# Designing an antibody against ribosomal RNA small subunit methyltransferase E

The target is ribosomal RNA small subunit methyltransferase E from Gammaproteobacteria, possibly just one domain of the protein. The site combines a loop near its N-terminus with neighboring strands, and the binder is an antibody Fv.

Target sequence: MRIPRIHHPERLIVGSQIALSDDAANHVGRVLRMTAGQHLQLFDGSNQVFDAVITEAGKKTLRLRCSVANLTIGNRRCISI

Starting antibody: VH: EVQLQQSGAELVRPGALVKLSCKASGFTFTNYAMHWVKQRPEQGLELIGWINPRKGKAIYDPKFQDKASITADTSSNTAYLQLSSLTSEDTAVYYCARMNYLYMDYWGQGTTLTVSS VL: DIKMTQSPSSMSASLGESVTITCKASRDIYNFLSWYQQKPWKSPKTLIYYADNLADGVPSRFSGSGSGQDYSLTISSLESDDTATYYCLQNKDDLSTFGSGTKLELK

The two are predicted to dock like this:
Amino acid sequence: MRIPRIHHPERLIVGSQIALSDDAANHVGRVLRMTAGQHLQLFDGSNQVFDAVITEAGKKTLRLRCSVANLTIGNRRCISI
Amino acid sequence: EVQLQQSGAELVRPGALVKLSCKASGFTFTNYAMHWVKQRPEQGLELIGWINPRKGKAIYDPKFQDKASITADTSSNTAYLQLSSLTSEDTAVYYCARMNYLYMDYWGQGTTLTVSS
Amino acid sequence: DIKMTQSPSSMSASLGESVTITCKASRDIYNFLSWYQQKPWKSPKTLIYYADNLADGVPSRFSGSGSGQDYSLTISSLESDDTATYYCLQNKDDLSTFGSGTKLELK
């Protein structure tokens, strides 16, 4: 399975849990059927990509933790929400 | 190199208030949550809470909700832990720690607080 | 609130032996568990993260295992420098919780 890359509308903080927007949570949790322990990537417009691990995949929420993964890449493989 | 430099030891009386500091360097302070950890000799390590320094919002363990106040000053890259209404139960070493997404990767050197009448 | 039950609380072992320390979470933590070593008057040092990954600079005689609620730290070929207190930490929740610690002494 290819790791999804999700746009996050606020600046990300390392070391805390992050809740995805409702649309992103529905896409990742219900459409992609991802669960806790699975990996995805985030970007927030800071020219950085973040690695993330899902900590909770509930019915209406998806929470994760992230860390800076890579320097800026010109990749456009994000999942629009 | 990442460093978390904590303030010096404190000897205070019961009922007092103290403010401990943790100055960060070697990384972008506003990109990382900062955690505070208490350690009493008999009880091991306890999380007090953590702060998002960009938003200034802190989250507390319920045990410390009425005891601790965590703040951050982004102009000086410093996190603070304020402890109020001090008792002998507050005698401990207090650490600040940076967490990456999986673990606490950098720790301050600790600040010893002694509450003595 | 996730409780971490760590055992044993203390142990003694000889140089060259292998020891295992366990932590049990009150519910699934999906490998969001790390292990720390702390020597007297020093800050904790990370040994293992995400259940079984060795932190940089940590000797391979330290290993982590487990899943779900049950996790272990194994230290093989014990050296005198391994005298310390060991803690697990869950960070599945926003509020992380530590195990109570295991004091390891070498003879």
């Amino acid at each position: 399975m290819r790791i999804p890359r999700i746009h996050h509308p606020e600046r990300l903080i390392v070391g805390s849990q992050i809740a995805l927007s409702d649309d992103a949570a529905n896409h990742v949790g219900r459409v992609l059927r991802m669960t806790a322990g699975q990996h995805l990537q985030l970007f927030d417009g800071s020219n950085q990509v973040f690695d993330a691990v899902i900590t909770e995949a509930g019915k209406k929420t998806l929470r994760l933790r992230c860390s800076v993964a890579n320097l800026t890449i010109g990749n456009r493989r994000c999942i629009s929400i | 190199e990442v460093q978390l430099q904590q303030s010096g030891a404190e000897l205070v009386r019961p009922g007092a208030l103290v403010k401990l500091s943790c100055k960060a360097s070697g990384f972008t302070f506003t990109n990382y949550a900062m955690h505070w950890v208490k350690q009493r000799p008999e009880q091991g390590l306890e999380l007090i809470g953590w702060i998002n320094p960009r938003k200034g919002k802190a989250i507390y363990d319920p045990k410390f909700q009425d005891k601790a106040s965590i703040t951050a000053d982004t102009s000086s890259n410093t996190a603070y832990l304020q402890l109020s209404s001090l008792t002998s139960e507050d005698t401990a070493v207090y650490y600040c720690a940076r967490m990456n997404y999986l673990y606490m990767d950098y720790w301050g050197q600790g600040t010893t607080l002694t509450v003595s009448s | 609130d996730i409780k971490m039950t760590q055992s044993p609380s203390s142990m003694s072992a000889s140089l060259g032996e292998s020891v295992t320390i366990t932590c049990k979470a009150s519910r699934d933590i999906y490998n969001f568990l790390s292990w720390y070593q702390q020597k007297p008057w020093k800050s904790p040092k990370t040994l293992i993260y995400y259940a079984d990954n060795l932190a940089d600079g940590v000797p391979s005689r330290f290993s982590g295992s487990g899943s779900g609620q049950d996790y272990s730290l194994t230290i093989s070929s014990l050296e005198s420098d391994d005298t310390a207190t060991y803690y697990c930490l869950q960070n599945k929740d926003d509020l992380s919780t530590f195990g109570s610690g295991t004091k390891l002494e070498l003879k």

Numbering is sequential along each chain and follows no antibody convention. Each trial mutates the parent sequence, meaning the best design so far, and is compared with it. None of these antibodies has been made or tested, so every structure and binding effect is a prediction.

## Trial 1

Heavy-chain Asn52Gly makes the antibody less likely to bind, by the model. In the parent, this CDR-H2 asparagine rests against target Ile13. The variant has no reliable pose, but losing the side chain plausibly removes that support and loosens the loop. The parent stays.

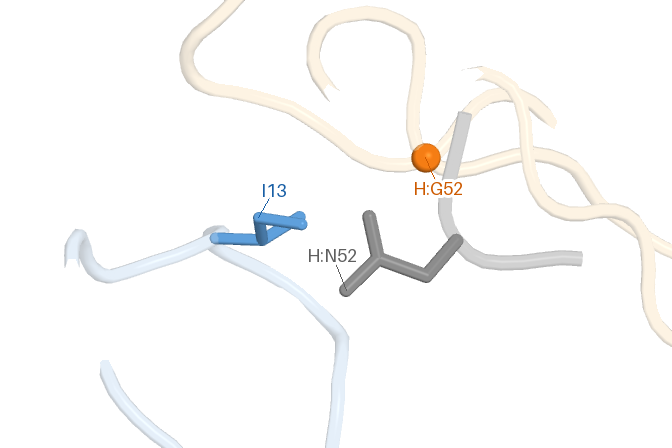
Heavy-chain Asn52Gly beside target Ile13, with the old side chain gray, the new one orange and the target blue. Throughout, dashed lines are the polar contacts of just the one model drawn; the description keeps to bonds found in a majority of the models.

## Trial 2

Heavy-chain Asn52Trp with light-chain Lys92Gln is computed to be unfavorable and is dropped. Lys92, in CDR-L3, lies against target Thr55 and hydrogen-bonds to its backbone, while its own backbone bonds to target Gln17. Tryptophan may be too bulky beside target Ile13, but the complex is uncertain and the two effects cannot be separated.

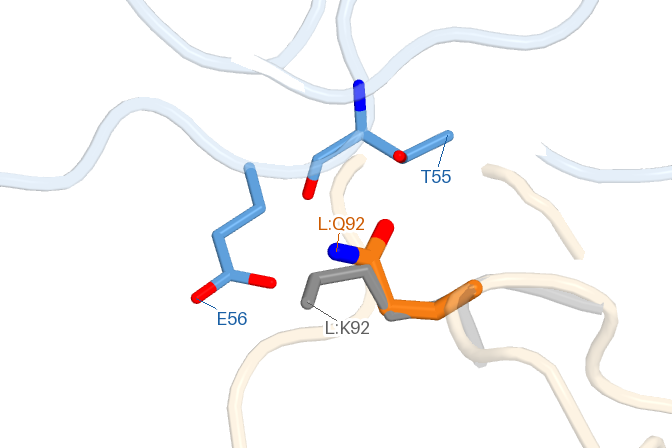
Light-chain Lys92Gln near target Thr55 and Glu56, laid onto the parent's pose.

## Trial 3

Light-chain Tyr50Val and Asp94Glu together are predicted to be unfavorable, so the parent stands. Tyr50, in CDR-L2, only grazes target Gly37, His39 and Val53. Asp94, in CDR-L3, hydrogen-bonds to the backbone of target Gln17 and forms a salt bridge with target Arg63. Glutamate keeps the charge but may be too long for that geometry, although no dependable pose confirms this.

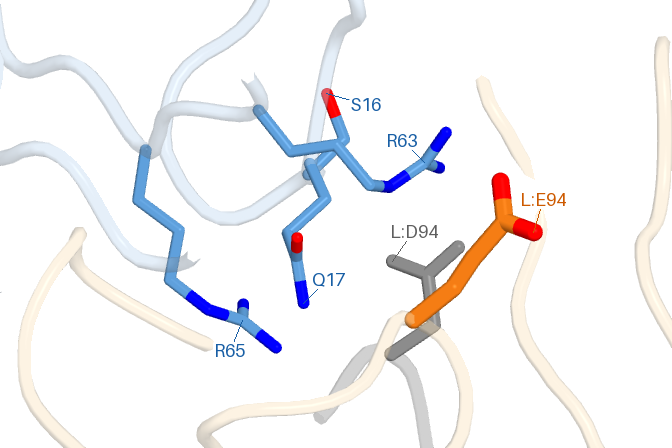
Light-chain Asp94Glu with target Ser16, Gln17, Arg63 and Arg65.

## Trial 4

With heavy-chain Lys55His and light-chain Asn91Lys and Asp94Pro, the model finds binding less likely, and the set is discarded. The variant cannot be placed with confidence. Histidine probably weakens the salt bridge from Lys55 to target Glu10, and proline removes the acid facing target Arg63. Lysine also adds positive charge where the backbone of Asn91 hydrogen-bonds to target Arg65.

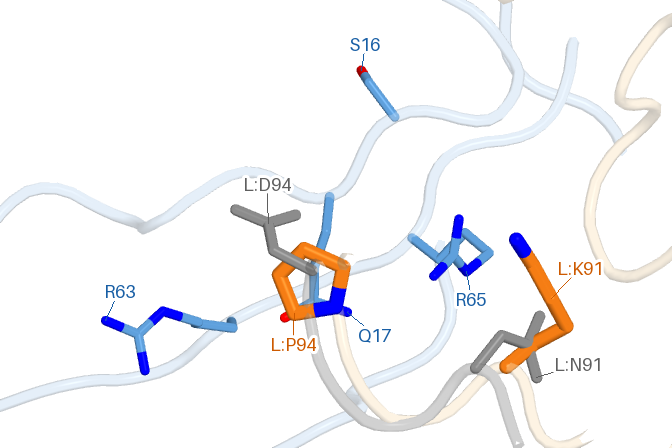
Light-chain Asp94Pro and Asn91Lys with target Gln17, Arg63 and Arg65.

## Trial 5

Heavy-chain Tyr32Thr and Ala33Ser, both in CDR-H1, are computed to be unfavorable and are not kept. Tyr32 leans on target Val14, while Ala33 makes a backbone-to-backbone hydrogen bond with that valine and sits against target Gly15. Small polar side chains may suit this close, nonpolar contact poorly, though the variant's pose is unresolved.

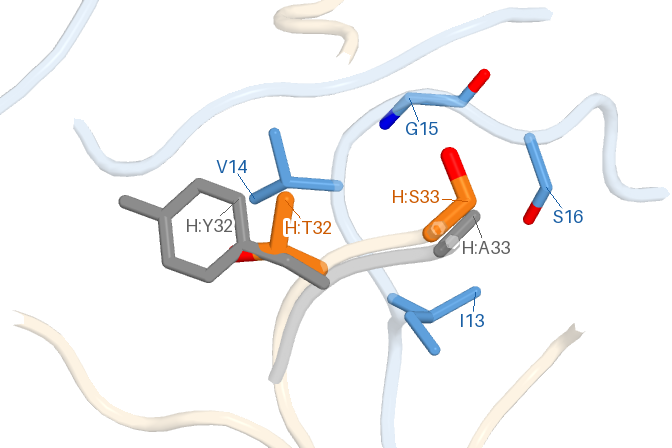
Heavy-chain Ala33Ser and Tyr32Thr along target Ile13 to Ser16.

## Trial 6

Combining heavy-chain Arg54Glu with light-chain Asp93Asn lowers the modelled likelihood of binding, and the parent remains. Arg54 lies against target Arg11 despite their like charges and hydrogen-bonds to the backbone of target Leu12. Asp93 bonds to target Arg65 through its backbone. Charge reversal at heavy-chain 54 looks attractive, but may sacrifice the packing and hydrogen bond; no trustworthy pose settles this.

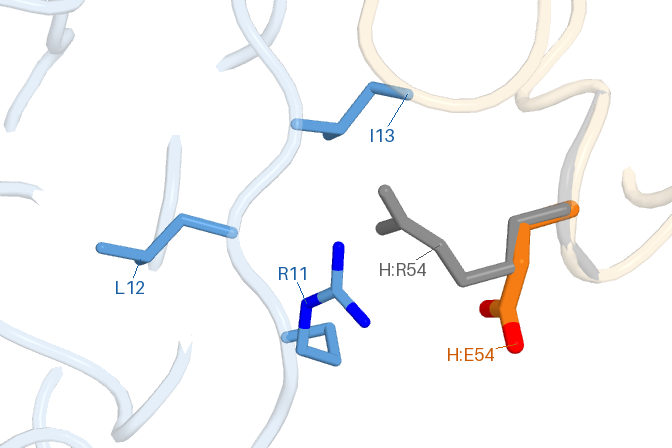
Heavy-chain Arg54Glu near target Arg11, Leu12 and Ile13, laid onto the parent's pose.

## Trial 7

Heavy-chain Asn100Ser is more likely to bind, by the model, and becomes the parent sequence. Both residues at this CDR-H3 position merely brush target Val14 and Gly15, and heavy-chain Pro53 loses its contact with target Ile13. The contacts do not explain the gain.

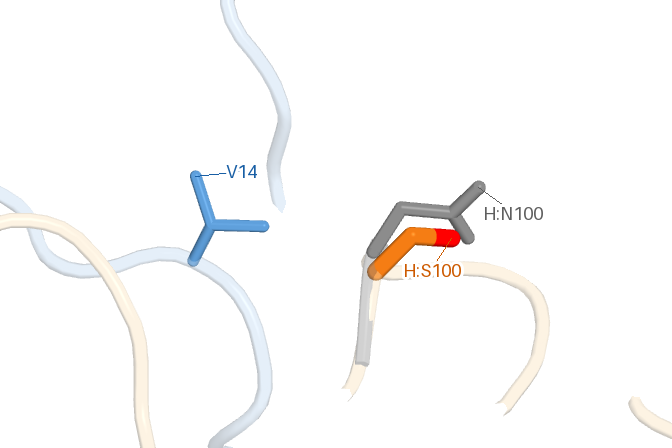
Heavy-chain Asn100Ser beside target Val14.

## Trial 8

Heavy-chain Asn52Ile and Arg54Lys with light-chain Asn91Arg are computed to be strongly unfavorable and are dropped. No convincing complex emerges. Isoleucine adds a branched side chain beside target Ile13, lysine lacks the guanidinium group that may help Arg54 lie against target Arg11, and Arg91 could repel target Arg65. Any of these may contribute.

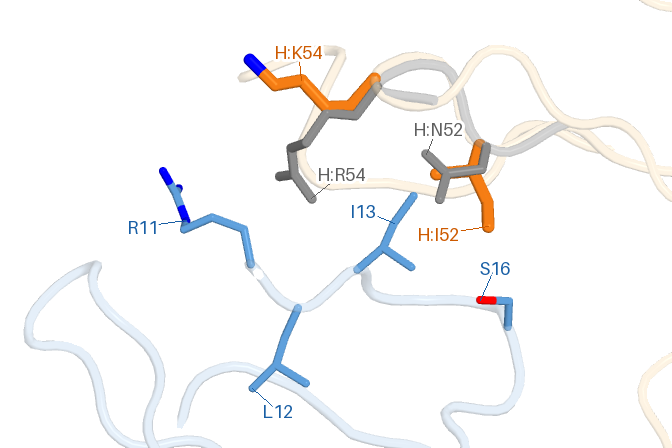
Heavy-chain Arg54Lys and Asn52Ile near target Arg11 to Ile13 and Ser16, laid onto the parent's pose.

## Trial 9

Heavy-chain Tyr32Ile is computed to be about neutral, and the parent keeps its tyrosine. The ring's packing against target Val14 gives way to light contact with target Ile13 and Val14. This suggests that the ring is dispensable, at least when a sizeable nonpolar side chain replaces it.

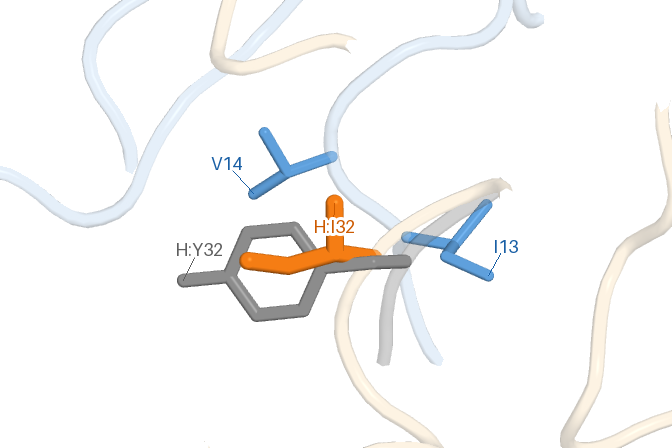
Heavy-chain Tyr32Ile with target Ile13 and Val14.

## Trial 10

Heavy-chain Asn31Leu with light-chain Tyr30Val makes binding much more likely, by the model, and both are carried forward. Leu31, in CDR-H1, retains asparagine's backbone-to-backbone hydrogen bond with target Val14 and adds packing against target Val14, Phe50 and Val68. Val30, in CDR-L1, touches target Ala36 as tyrosine did. Covering a hydrophobic patch with leucine is a plausible source of the gain, but neither mutation is tried alone.

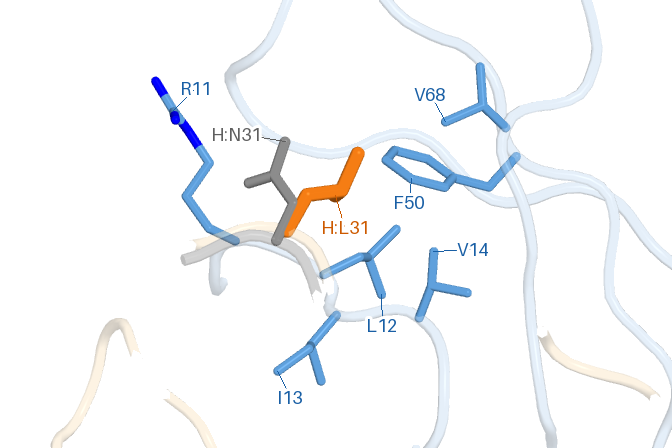
Heavy-chain Asn31Leu among target Ile13, Val14, Phe50 and Val68.

## Trial 11

Heavy-chain Trp50Tyr and light-chain Phe32Tyr prove highly unfavorable in the computation, leaving the parent in place. Trp50, in CDR-H2, rests on target Ser16, and Phe32, in CDR-L1, on target Val53 and Thr55. With the new pose in doubt, we can only infer that a smaller ring at the first site, or an added hydroxyl at the second, spoils the fit.

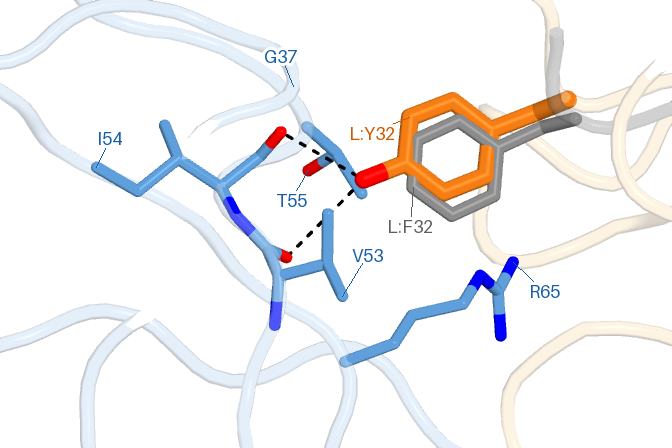
Light-chain Phe32Tyr near target Val53, Ile54 and Thr55.

## Trial 12

Light-chain Asn91Tyr with Lys92Glu is far less likely to bind, by the model, and is set aside. The parent residues hydrogen-bond to target Arg65, Gln17 and Thr55, whereas the variant has no clear placement. Tyrosine may crowd this network, and glutamate may be repelled by nearby target Glu56.

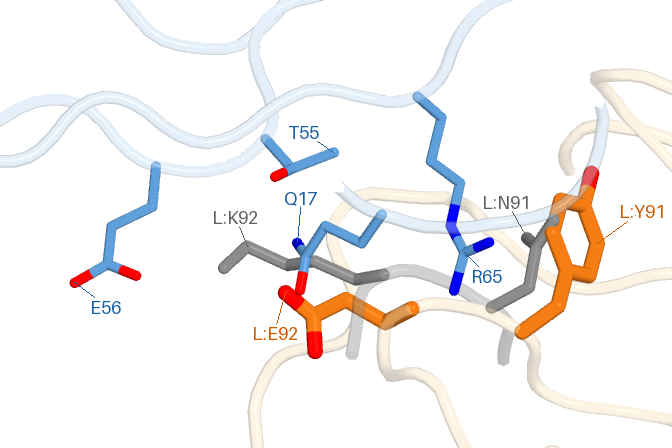
Light-chain Lys92Glu and Asn91Tyr with target Gln17, Thr55, Glu56 and Arg65.

## Trial 13

For heavy-chain Tyr32Glu and Lys55Arg with light-chain Ser96Arg, the prediction is strongly unfavorable, and none is kept. Glutamate puts a charge where tyrosine meets nonpolar target Val14. Arg55 could still pair with target Glu10, but Arg96, in CDR-L3, adds bulk and like charge where serine skims target Arg65. The pose is too uncertain to assign blame.

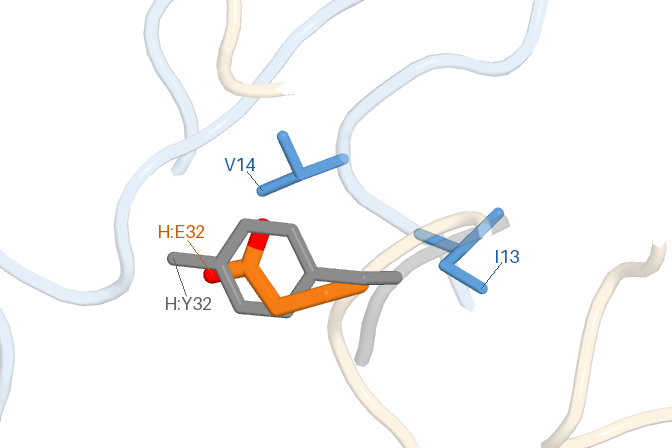
Heavy-chain Tyr32Glu beside target Ile13 and Val14.

## Trial 14

Light-chain Lys92Gln with Asp93Arg is computed to be favorable and gives the new parent sequence. Gln92 preserves the hydrogen bonds to target Gln17 and Thr55 but loses the packing on Thr55. Arg93 keeps the backbone bond to target Arg65 and now lies against target Glu56 in a salt bridge. Light-chain Asp94 also gains a bond from its backbone to target Gln17.

Exchanging an acid for a base near target Glu56 plausibly helps, though it is not isolated. Gln92 is tolerated here, which hints that heavy-chain Trp52 was the problem in trial 2.

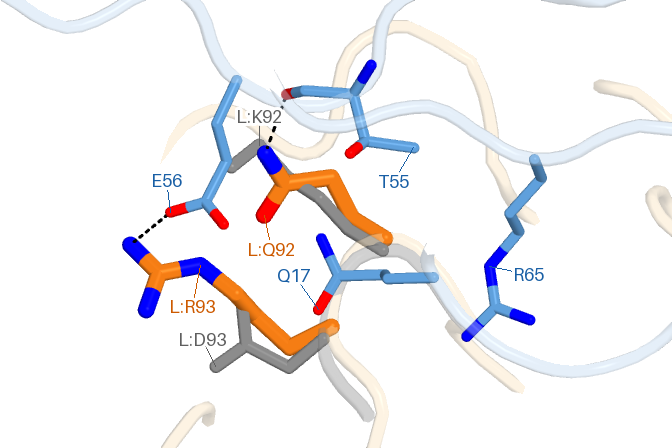
Light-chain Lys92Gln and Asp93Arg with target Gln17, Thr55, Glu56 and Arg65.

## Trial 15

Heavy-chain Tyr32Phe, Ser100Gly and Met104Phe together raise the modelled likelihood of binding, and all are carried forward. Phe32 still meets target Val14, Gly100 only skirts target Val14 and Gly15, and position 104 makes no lasting target contact before or after. Elsewhere, heavy-chain Tyr101 gains hydrogen bonds to the backbone of target Ala52 and Val53, and light-chain Gln92 settles against target Thr55. The mutations may act indirectly, by helping CDR-H3 seat itself.

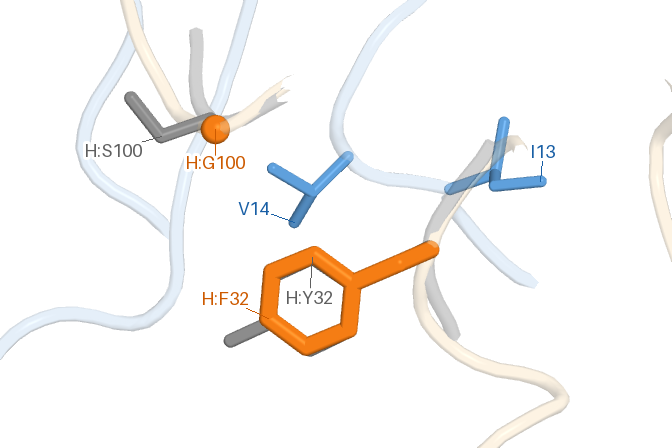
Heavy-chain Tyr32Phe and Ser100Gly near target Ile13 and Val14.

## Trial 16

Heavy-chain Ala33Glu with light-chain Val30Ser leaves the antibody much less likely to bind, by the model, and the parent holds. The complex becomes poorly defined. Glutamate probably cannot fit where alanine approaches target Val14 and Gly15, and serine offers target Ala36 less nonpolar surface than valine does.

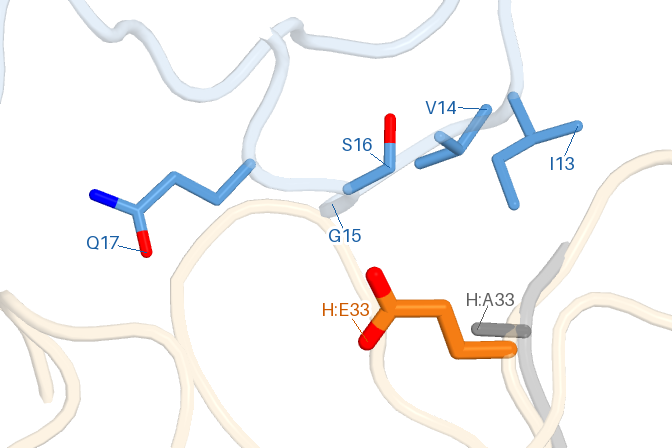
Heavy-chain Ala33Glu along target Ile13 to Gln17.

## What this target wants from a binder

The best design comes from trial 15. It has a confidently modelled interface and is predicted to be far more likely to bind than the start. It carries heavy-chain Asn31Leu, Tyr32Phe, Asn100Gly and Met104Phe, with light-chain Tyr30Val, Lys92Gln and Asp93Arg.

Final antibody: VH: EVQLQQSGAELVRPGALVKLSCKASGFTFTLFAMHWVKQRPEQGLELIGWINPRKGKAIYDPKFQDKASITADTSSNTAYLQLSSLTSEDTAVYYCARMGYLYFDYWGQGTTLTVSS VL: DIKMTQSPSSMSASLGESVTITCKASRDIVNFLSWYQQKPWKSPKTLIYYADNLADGVPSRFSGSGSGQDYSLTISSLESDDTATYYCLQNQRDLSTFGSGTKLELK

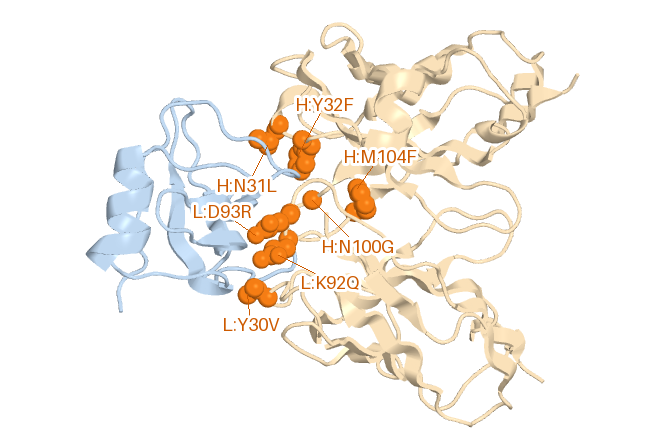
The final complex, with the target pale blue, the antibody pale orange and side chains that differ from the start as orange spheres.

On the heavy chain, the predictions favor nonpolar CDR-H1 side chains around target Val14: leucine at 31 reaching target Phe50, a sizeable hydrophobic residue at 32 and a small alanine at 33. The backbones of 31 and 33 hydrogen-bond to that valine. CDR-H2 retains Trp50, Asn52, Arg54 and Lys55, facing target Ser16, Ile13, Arg11 and Glu10 respectively. CDR-H3 pairs a small residue at 100 with Tyr101, which lies across the target's strands and bonds to their backbone.

On the light chain, the predictions favor nonpolar Val30 against target Ala36 and Phe32 against target Val53 to Thr55. CDR-L3 is polar: Asn91 and Gln92 supply hydrogen bonds, Arg93 pairs with target Glu56, and Asp94 holds target Gln17 while forming a salt bridge, in the final model, with target Arg65.

The predictions argue against replacing heavy-chain Asn52, placing polar or charged side chains at heavy-chain 32 and 33, putting large or basic residues at light-chain 91, and altering light-chain Asp94. Most of these cautions come from combined mutations, so they apply more securely to the combinations than to any single change.